Designing a nanobody against a HEPN domain-containing protein

The target is a HEPN domain-containing protein from Clostridia: MSRKLIERRIEKAESTFMEGLRLFEMGYYNGAVNRFYYAAFHGMRAVLATKELDSSKHSGVISLFNRYFIKPGLISKRASKTVTKLFSERSHADYDDFKVFHRAEVEKLKEDVREFLKEIKDVISEQI

The starting nanobody, numbered sequentially rather than by an antibody scheme: EVQLVESGGGLVQAGGSLRLFCAASGFTDLFTFMAWLRQAPGKRREWVADIFSLGTTYYADSVKDRFTISRDNAKNTVSLQMNSLKPEDTAIYFCARIDPLTVDLSAPPDEWKVYWGQGTQVTVSS

This is the structural model for those sequences.
């Protein structure tokens, strides 16, 4: 059991989310979207660690998360929608030079990721 | 349980420097996110600087390039180095522990549900 690894990944998820919050308040919406994606990503890695699962690729992490937590119903369908939305929005934030994110859409993403991380932490506390 | 104690305040002439310290105790996790805020006479608390558990920092525009926030996780302390002080920096300075999953940074700081220290007075004379 890698309790220290799980705790480190939760710390990284929350730190990354807090960076997103600050960027959002400063009006840097593309940067905030990037941070919110990585916050959720680190949260997925934290919960995967409870089953000793990992992948060196982002797609592998998402696939394992879906297979072992979403499909069995251990994590809500709302969390699944959040992951799908983040993956799409991250691609636009990183590779679409002309994508402009507006405050209202990023604010909704902010709240979705906040709830996602709360659920991740609850599930982790139930597993360990 | 959680205690935050600020120190290092005092009287300093404009252009001078001060270093503030925030000693934290009672933390049980590694997820502590710390901030400095200040309250000038007759004004509401305003955000000054953040430091995140992994070392990233952000600053309010009014203090950028003059103030440096830093953290010693082994000693559970956060400090604020304040250089090139101006009379408008006169305020009570507070440190705060923030929970990123419950805080609403869009709300005024007085409404944040965070742990606060008692504050330390900084007075910058012309």
């Amino acid at each position: 059991m890698s309790r220290k690894l799980i705790e480190r990944r939760i710390e990284k998820a929350e730190s990354t989310f807090m960076e997103g919050l600050r960027l959002f308040e400063m009006g840097y919406y593309n940067g905030a979207v990037n941070r919110f994606y990585y916050a959720a990503f680190h949260g997925m890695r934290a919960v995967l660690a409870t089953k000793e699962l990992d992948s060196s690729k982002h797609s592998g992490v998402i696939s394992l998360f879906n297979r072992y937590f979403i499909k069995p119903g251990l994590i809500s369908k709302r969390a699944s929608k959040t992951v799908t939305k983040l993956f799409s929005e991250r691609s636009h934030a990183d590779y679409d030079d002309f994508k402009v994110f507006h405050r209202a859409e990023v604010e909704k993403l902010k709240e979705d990721v906040r709830e996602f991380l709360k659920e991740i932490k609850d599930v982790i506390s139930e597993q360990i | 349980e959680v205690q935050l104690v600020e120190s290092g305040g005092g009287l300093v002439q404009a252009g001078g420097s001060l270093r503030l310290f925030c000693a934290a105790s009672g933390f049980t996790d590694l997820f502590t996110f710390m901030a400095w805020l200040r309250q000038a006479p007759g004004k509401r608390r305003e955000w000054v600087a953040d430091i995140f558990s992994l070392g990233t920092t952000y600053y309010a525009d009014s203090v950028k390039d003059r103030f440096t926030i830093s953290r010693d996780n082994a000693k559970n302390t956060v400090s604020l180095q304040m250089n090139s002080l101006k009379p408008e920096d006169t305020a009570i300075y507070f440190c705060a522990r923030i929970d990123p999953l419950t805080v609403d940074l869009s709300a005024p700081p007085d409404e944040w549900k965070v742990y606060w220290g008692q504050g330390t007075q900084v007075t910058v004379s012309s």

All structures and binding outcomes here are computed predictions, and none comes from an experiment.

1. Q: So if I introduce Asp110Glu into the binder, does binding go down? A: No, it is predicted to hold steady. The edit lengthens an acidic CDR3 side chain, and neither version keeps a lasting contact with the target. Elsewhere, binder Tyr58 replaces binder Thr56 as hydrogen-bond partner to target Glu19. The starting design remains the incumbent, the best design so far.

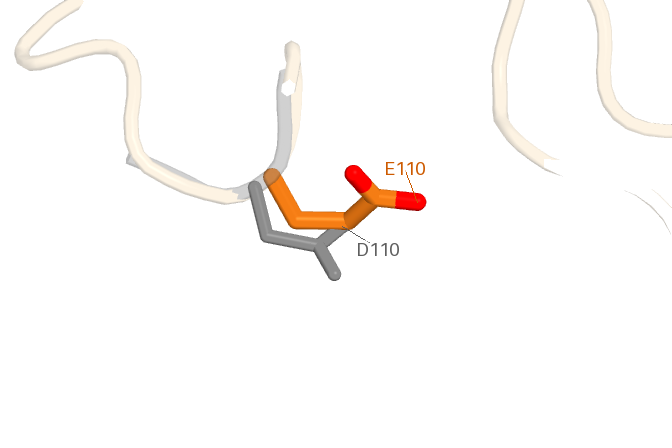
Asp110Glu, with the old side chain gray and the new one orange; target residues, blue in close-ups, are too distant to appear here. Here and below, any dashes link polar atoms that lie close in one sampled model; the text goes by what most predictions agree on, which may be fewer bonds.

2. Q: Any binding benefit from Ser106Asn? A: None. It is a predicted liability. In CDR3, serine hydrogen-bonds to target Glu25, whereas asparagine only grazes target Phe24, Glu25, Arg103 and Lys110. The longer amide may fit poorly where the small hydroxyl sits, though binder Thr56 and Ile98 also lose contacts. Serine stays.

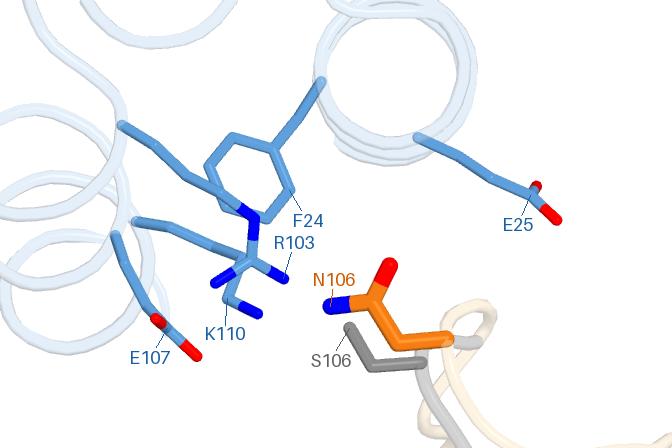
Ser106Asn, with target Phe24, Glu25, Arg103, Glu107 and Lys110.

3. Q: Quick sanity check on Pro100Leu: gain, loss, or wash? A: A large predicted loss, so the edit is dropped. This CDR3 proline rests against target Glu14 and Met18 and makes a backbone hydrogen bond to target Arg114. The variant cannot be placed reliably, leaving its contacts unknown. Proline's ring plausibly holds the loop in a shape that leucine cannot maintain.

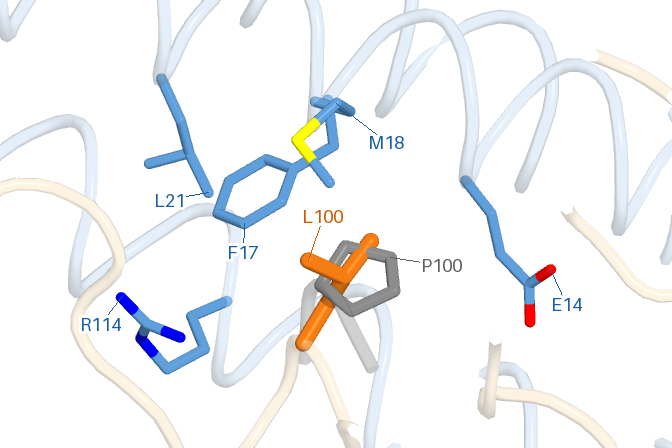
Pro100Leu, with target Glu14, Phe17, Met18, Leu21 and Arg114.

4. Q: Tell me whether combining Phe52Tyr, Tyr58Asn and Leu101Ile affects binding. A: It seems to: predicted binding weakens sharply. In the incumbent's CDR2, Phe52 lies against target Met18 and Glu19, and Tyr58 against target Arg22 and Leu23. In CDR3, Leu101 nestles among target Glu14, Phe17, Leu117 and Lys118. With all three changed together and no trustworthy pose, no single edit can be blamed. None is kept.

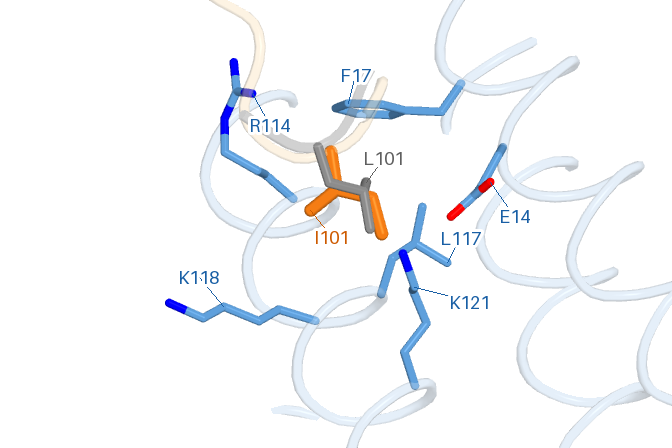
Leu101Ile, with target Glu14, Phe17, Arg114, Leu117, Lys118 and Lys121.

5. Q: Would you be able to tell me whether Leu30Arg, Thr56His and Pro100Glu together damage the interface? A: Yes, predicted binding suffers badly, and the incumbent stands. Before the edits, Leu30 in CDR1 touches target Glu11, Thr56 in CDR2 hydrogen-bonds to target Glu19, and binder Pro100 meets target Glu14 and Met18. Afterward, no dependable pose emerges. Replacing proline is suspect given variant 3, especially with an acid near target Glu14, but its share cannot be separated.

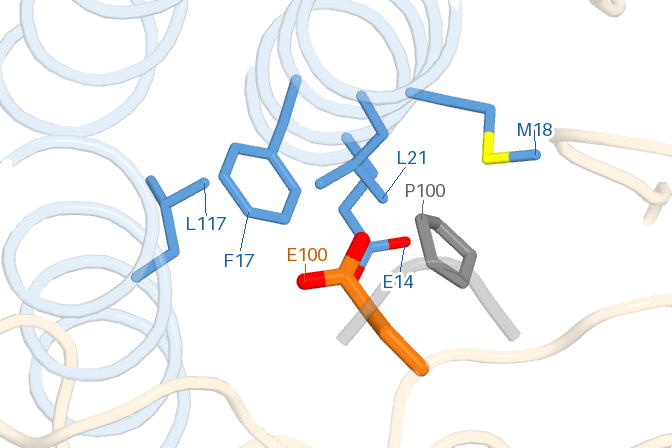
Pro100Glu, with the variant laid onto the earlier design's pose beside target Glu14, Phe17, Met18, Leu21 and Leu117.

6. Q: Would you be so kind as to tell me whether the Ser53Gln variant binds more tightly or more loosely than the incumbent? A: Neither; it is predicted to bind about as well. This CDR2 position loses its hydrogen bond to target Glu11 but still leans on that residue, which binder Leu54 now touches too. The bond may be worth little, or the new packing may offset it. Serine stays.

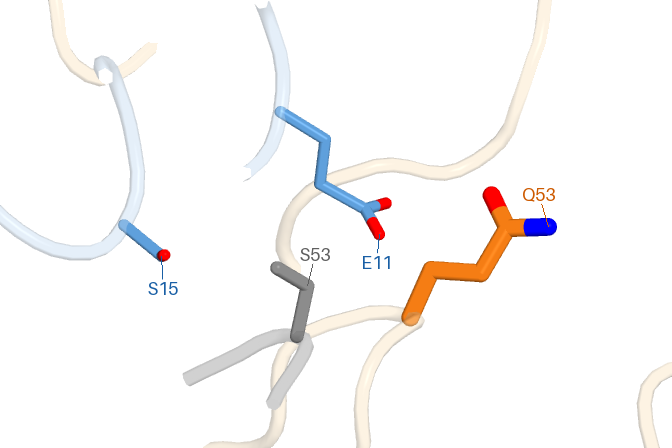
Ser53Gln, with target Glu11 and Ser15.

7. Q: So if I introduce Ala107Leu, Asp110Glu and Val114Ala, does binding go down? A: No, it is predicted to go up, and this variant becomes the incumbent. None of these CDR3 positions holds a stable target contact before or after. Binder Tyr58 takes over the hydrogen bond to target Glu19 from binder Thr56, and binder Ser106 loses its bond to target Glu25, so that bond appears dispensable. These contacts do not explain the gain. Asp110Glu alone is neutral, which suggests a role for the other edits or the combination.

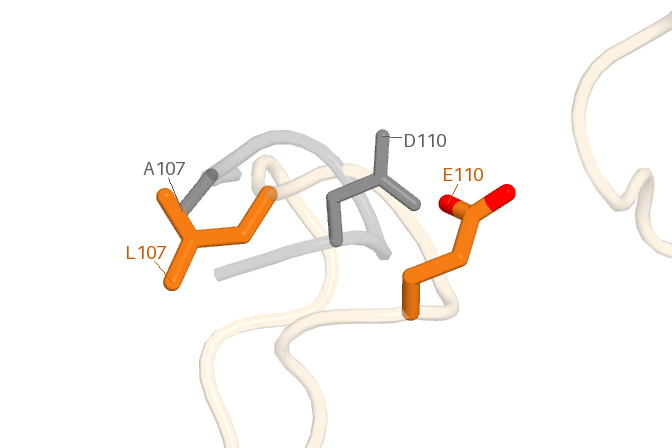
Ala107Leu and Asp110Glu, with no target residue near enough to draw.

8. Q: Any binding benefit from Thr28Asp, Leu101Gln and Leu105Tyr? A: None. The set is a predicted liability and is discarded. In the incumbent's CDR1, Thr28 hydrogen-bonds to target Glu11; aspartate loses that contact, perhaps through charge repulsion. In CDR3, Gln101 gives up leucine's packing against target Phe17, Leu117 and Lys118, while Tyr105 keeps target Leu21 and Glu25 but loses Met18 and Arg22. Any of these could contribute.

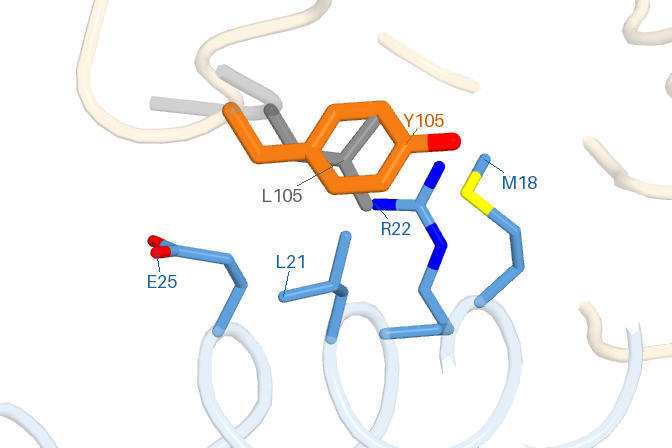
Leu105Tyr, with target Met18, Leu21, Arg22 and Glu25.

9. Q: Quick sanity check on Tyr58His: gain, loss, or wash? A: A predicted wash, so tyrosine stays. In the incumbent, this CDR2 residue hydrogen-bonds to target Glu19 and lies across it and target Arg22, Leu23 and Met26. The smaller histidine merely brushes target Ser15, Glu19 and Arg22. The binder shifts, bringing its Phe52 against target Glu11, Glu14 and Ser15, which may compensate.

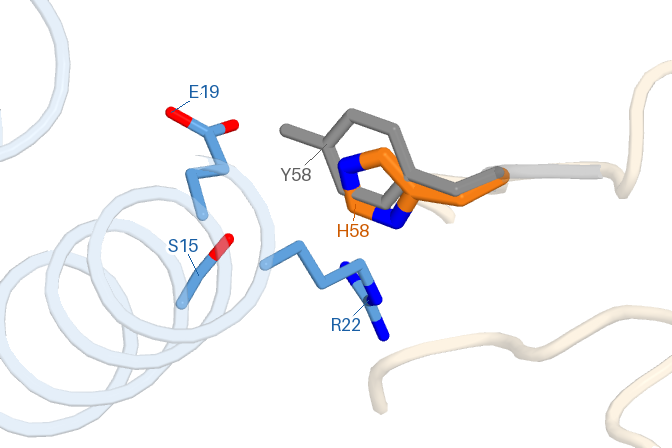
Tyr58His, with the old binder laid onto the new pose beside target Ser15, Glu19 and Arg22.

10. Q: Tell me whether Leu105Lys affects how the binder binds the target. A: It seems to: modelled binding weakens. This CDR3 leucine covers target Met18, Leu21, Arg22 and Glu25. Lysine retains only the Glu25 contact, and the pose moves. A charged tip probably suits the greasy Met18 and Leu21 surface poorly, even with an acid nearby. Leucine is retained.

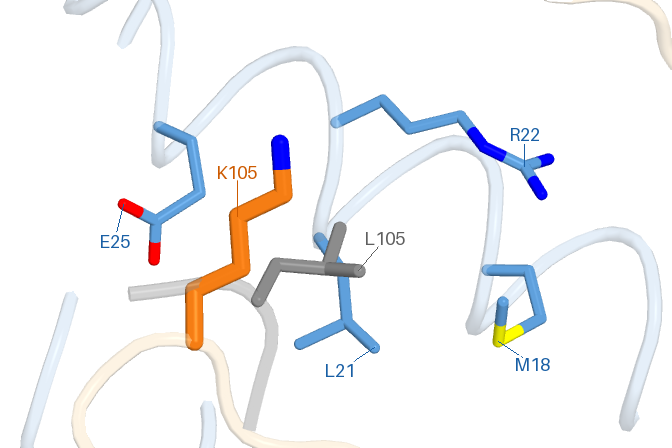
Leu105Lys, with target Met18, Leu21, Arg22 and Glu25.

11. Q: Would you be able to tell me whether Tyr58Asp damages the interface? A: No, binding is expected to hold. Aspartate exchanges tyrosine's broad packing and hydrogen bond for a salt bridge to target Arg22, while sitting near the like charge of target Glu19. The pose shifts again, and the gains and costs may roughly cancel. The incumbent is unchanged.

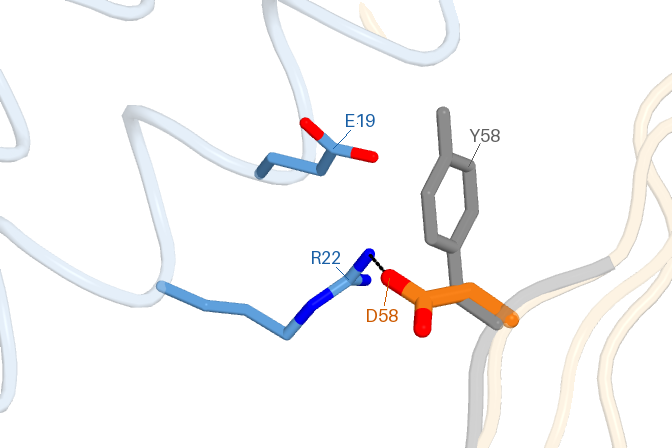
Tyr58Asp, with the old binder laid onto the new pose beside target Glu19 and Arg22.

12. Q: Would you be so kind as to tell me whether the Met34Ile variant binds more tightly or more loosely than the incumbent? A: More tightly, by prediction, so the edit is carried forward. Neither side chain at this CDR1 position steadily touches the target, and the contacts offer no explanation. This position usually faces a nanobody's core, where branched isoleucine might support the loop differently.

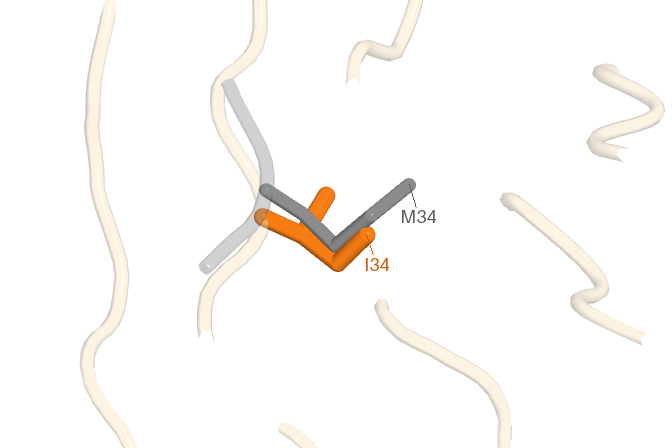
Met34Ile, with no target residue close enough to show.

13. Q: So if I introduce Trp112Phe, does binding go down? A: No, computed binding goes up, giving a new incumbent. Neither aromatic residue at this CDR3 position has a lasting target contact, yet the pose changes. Binder Trp47 moves from target Arg22 to Met18, and binder Phe52 leaves target Met18 and Glu19 for Glu11 and Glu14. The smaller ring may let the loop settle differently, but variant 10 shifts similarly and fares worse, so movement alone is no explanation.

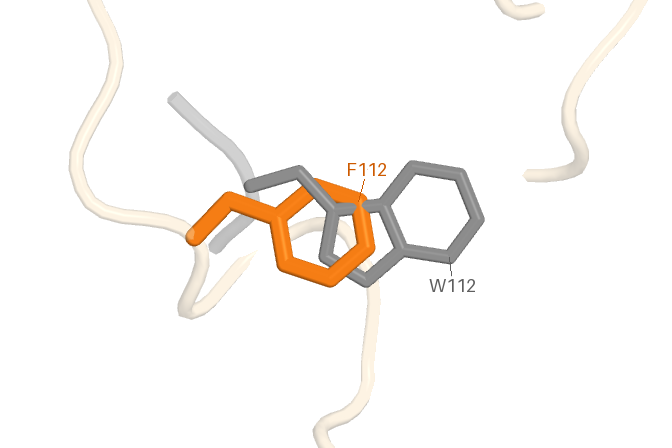
Trp112Phe, with no target residue within drawing range.

14. Q: Any binding benefit from Leu101His? A: None. It is a predicted liability, and leucine stays. This CDR3 leucine sits against target Glu14, Phe17, Leu117, Lys118 and Lys121. Histidine keeps the backbone hydrogen bond to target Arg114 and adds bonds to the target backbone at Arg114 and Lys118, but loses the packing with Glu14, Phe17 and Lys121. The added polar bonds apparently cannot replace a good nonpolar fit.

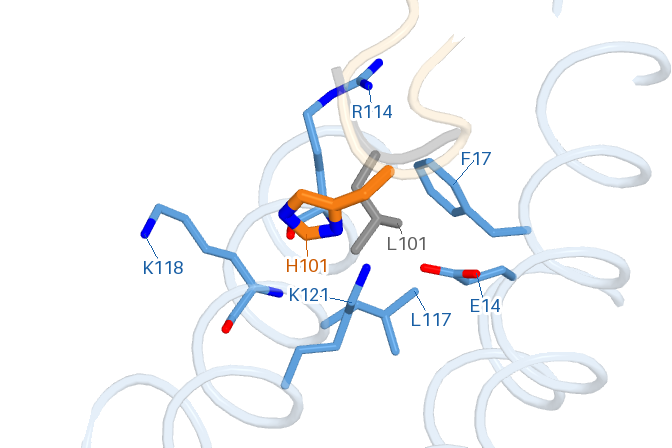
Leu101His, with target Glu14, Phe17, Arg114, Leu117, Lys118 and Lys121.

15. Q: Quick sanity check on Leu101Gly: gain, loss, or wash? A: A predicted loss, so the incumbent stands. Glycine preserves the backbone bond to target Arg114 but has no side chain to fill leucine's space. New contacts elsewhere, including a salt bridge from binder Asp99 to target Lys121, seem insufficient. Lost packing is again the likely cause, perhaps joined by extra loop flexibility.

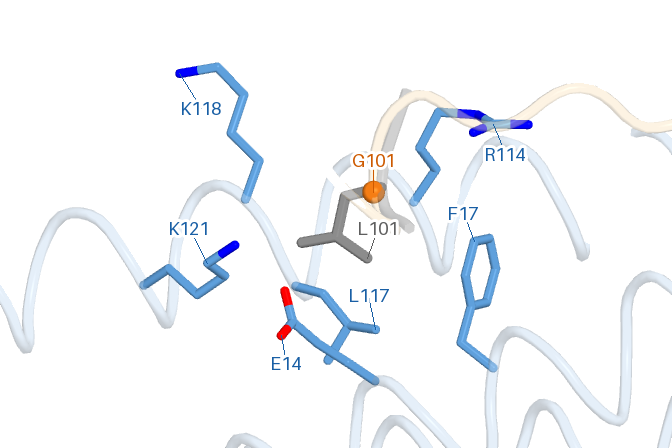
Leu101Gly, with target Glu14, Phe17, Arg114, Leu117, Lys118 and Lys121.

The best design overall is variant 13, carrying Met34Ile, Ala107Leu, Asp110Glu, Trp112Phe and Val114Ala: EVQLVESGGGLVQAGGSLRLFCAASGFTDLFTFIAWLRQAPGKRREWVADIFSLGTTYYADSVKDRFTISRDNAKNTVSLQMNSLKPEDTAIYFCARIDPLTVDLSLPPEEFKAYWGQGTQVTVSS

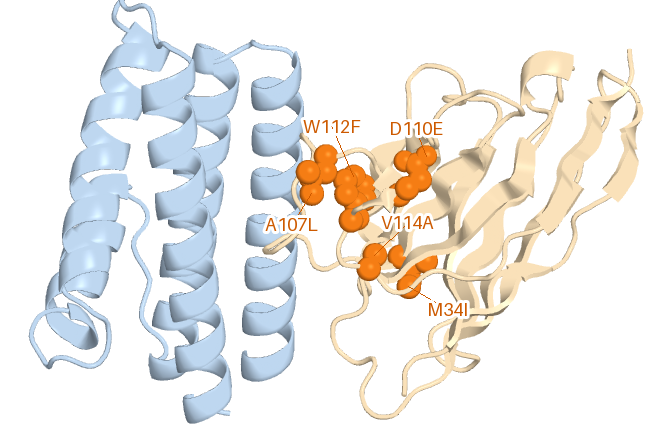
The final complex, with the target pale blue, the binder pale orange and side chains that differ from the start as orange spheres.

This design is predicted to bind far better than the start, through a confidently modelled interface on the target's helices.

The predictions favor a nonpolar CDR3 surface: proline at 100 against target Glu14 and Met18, leucine at 101 against target Phe17 and Leu117, and leucine at 105 against target Leu21 and Arg22. Binder Leu101 and Val103 add backbone hydrogen bonds to target Arg114. Around these, binder Phe33 and Trp47 cover target Met18, binder Asp50 pairs with target Arg22, and binder Phe52, Leu54, Gly55 and Thr56 gather at target Glu11, although no variant tests these supporting residues alone. Binder positions 53 and 58 tolerate the single edits tried.

The predictions argue against replacing binder Pro100, putting histidine or glycine at 101, lysine at 105, or asparagine at 106. They favor preserving those side chains while adjusting loop residues that have no steady contact with the target, which is where every predicted improvement here arises.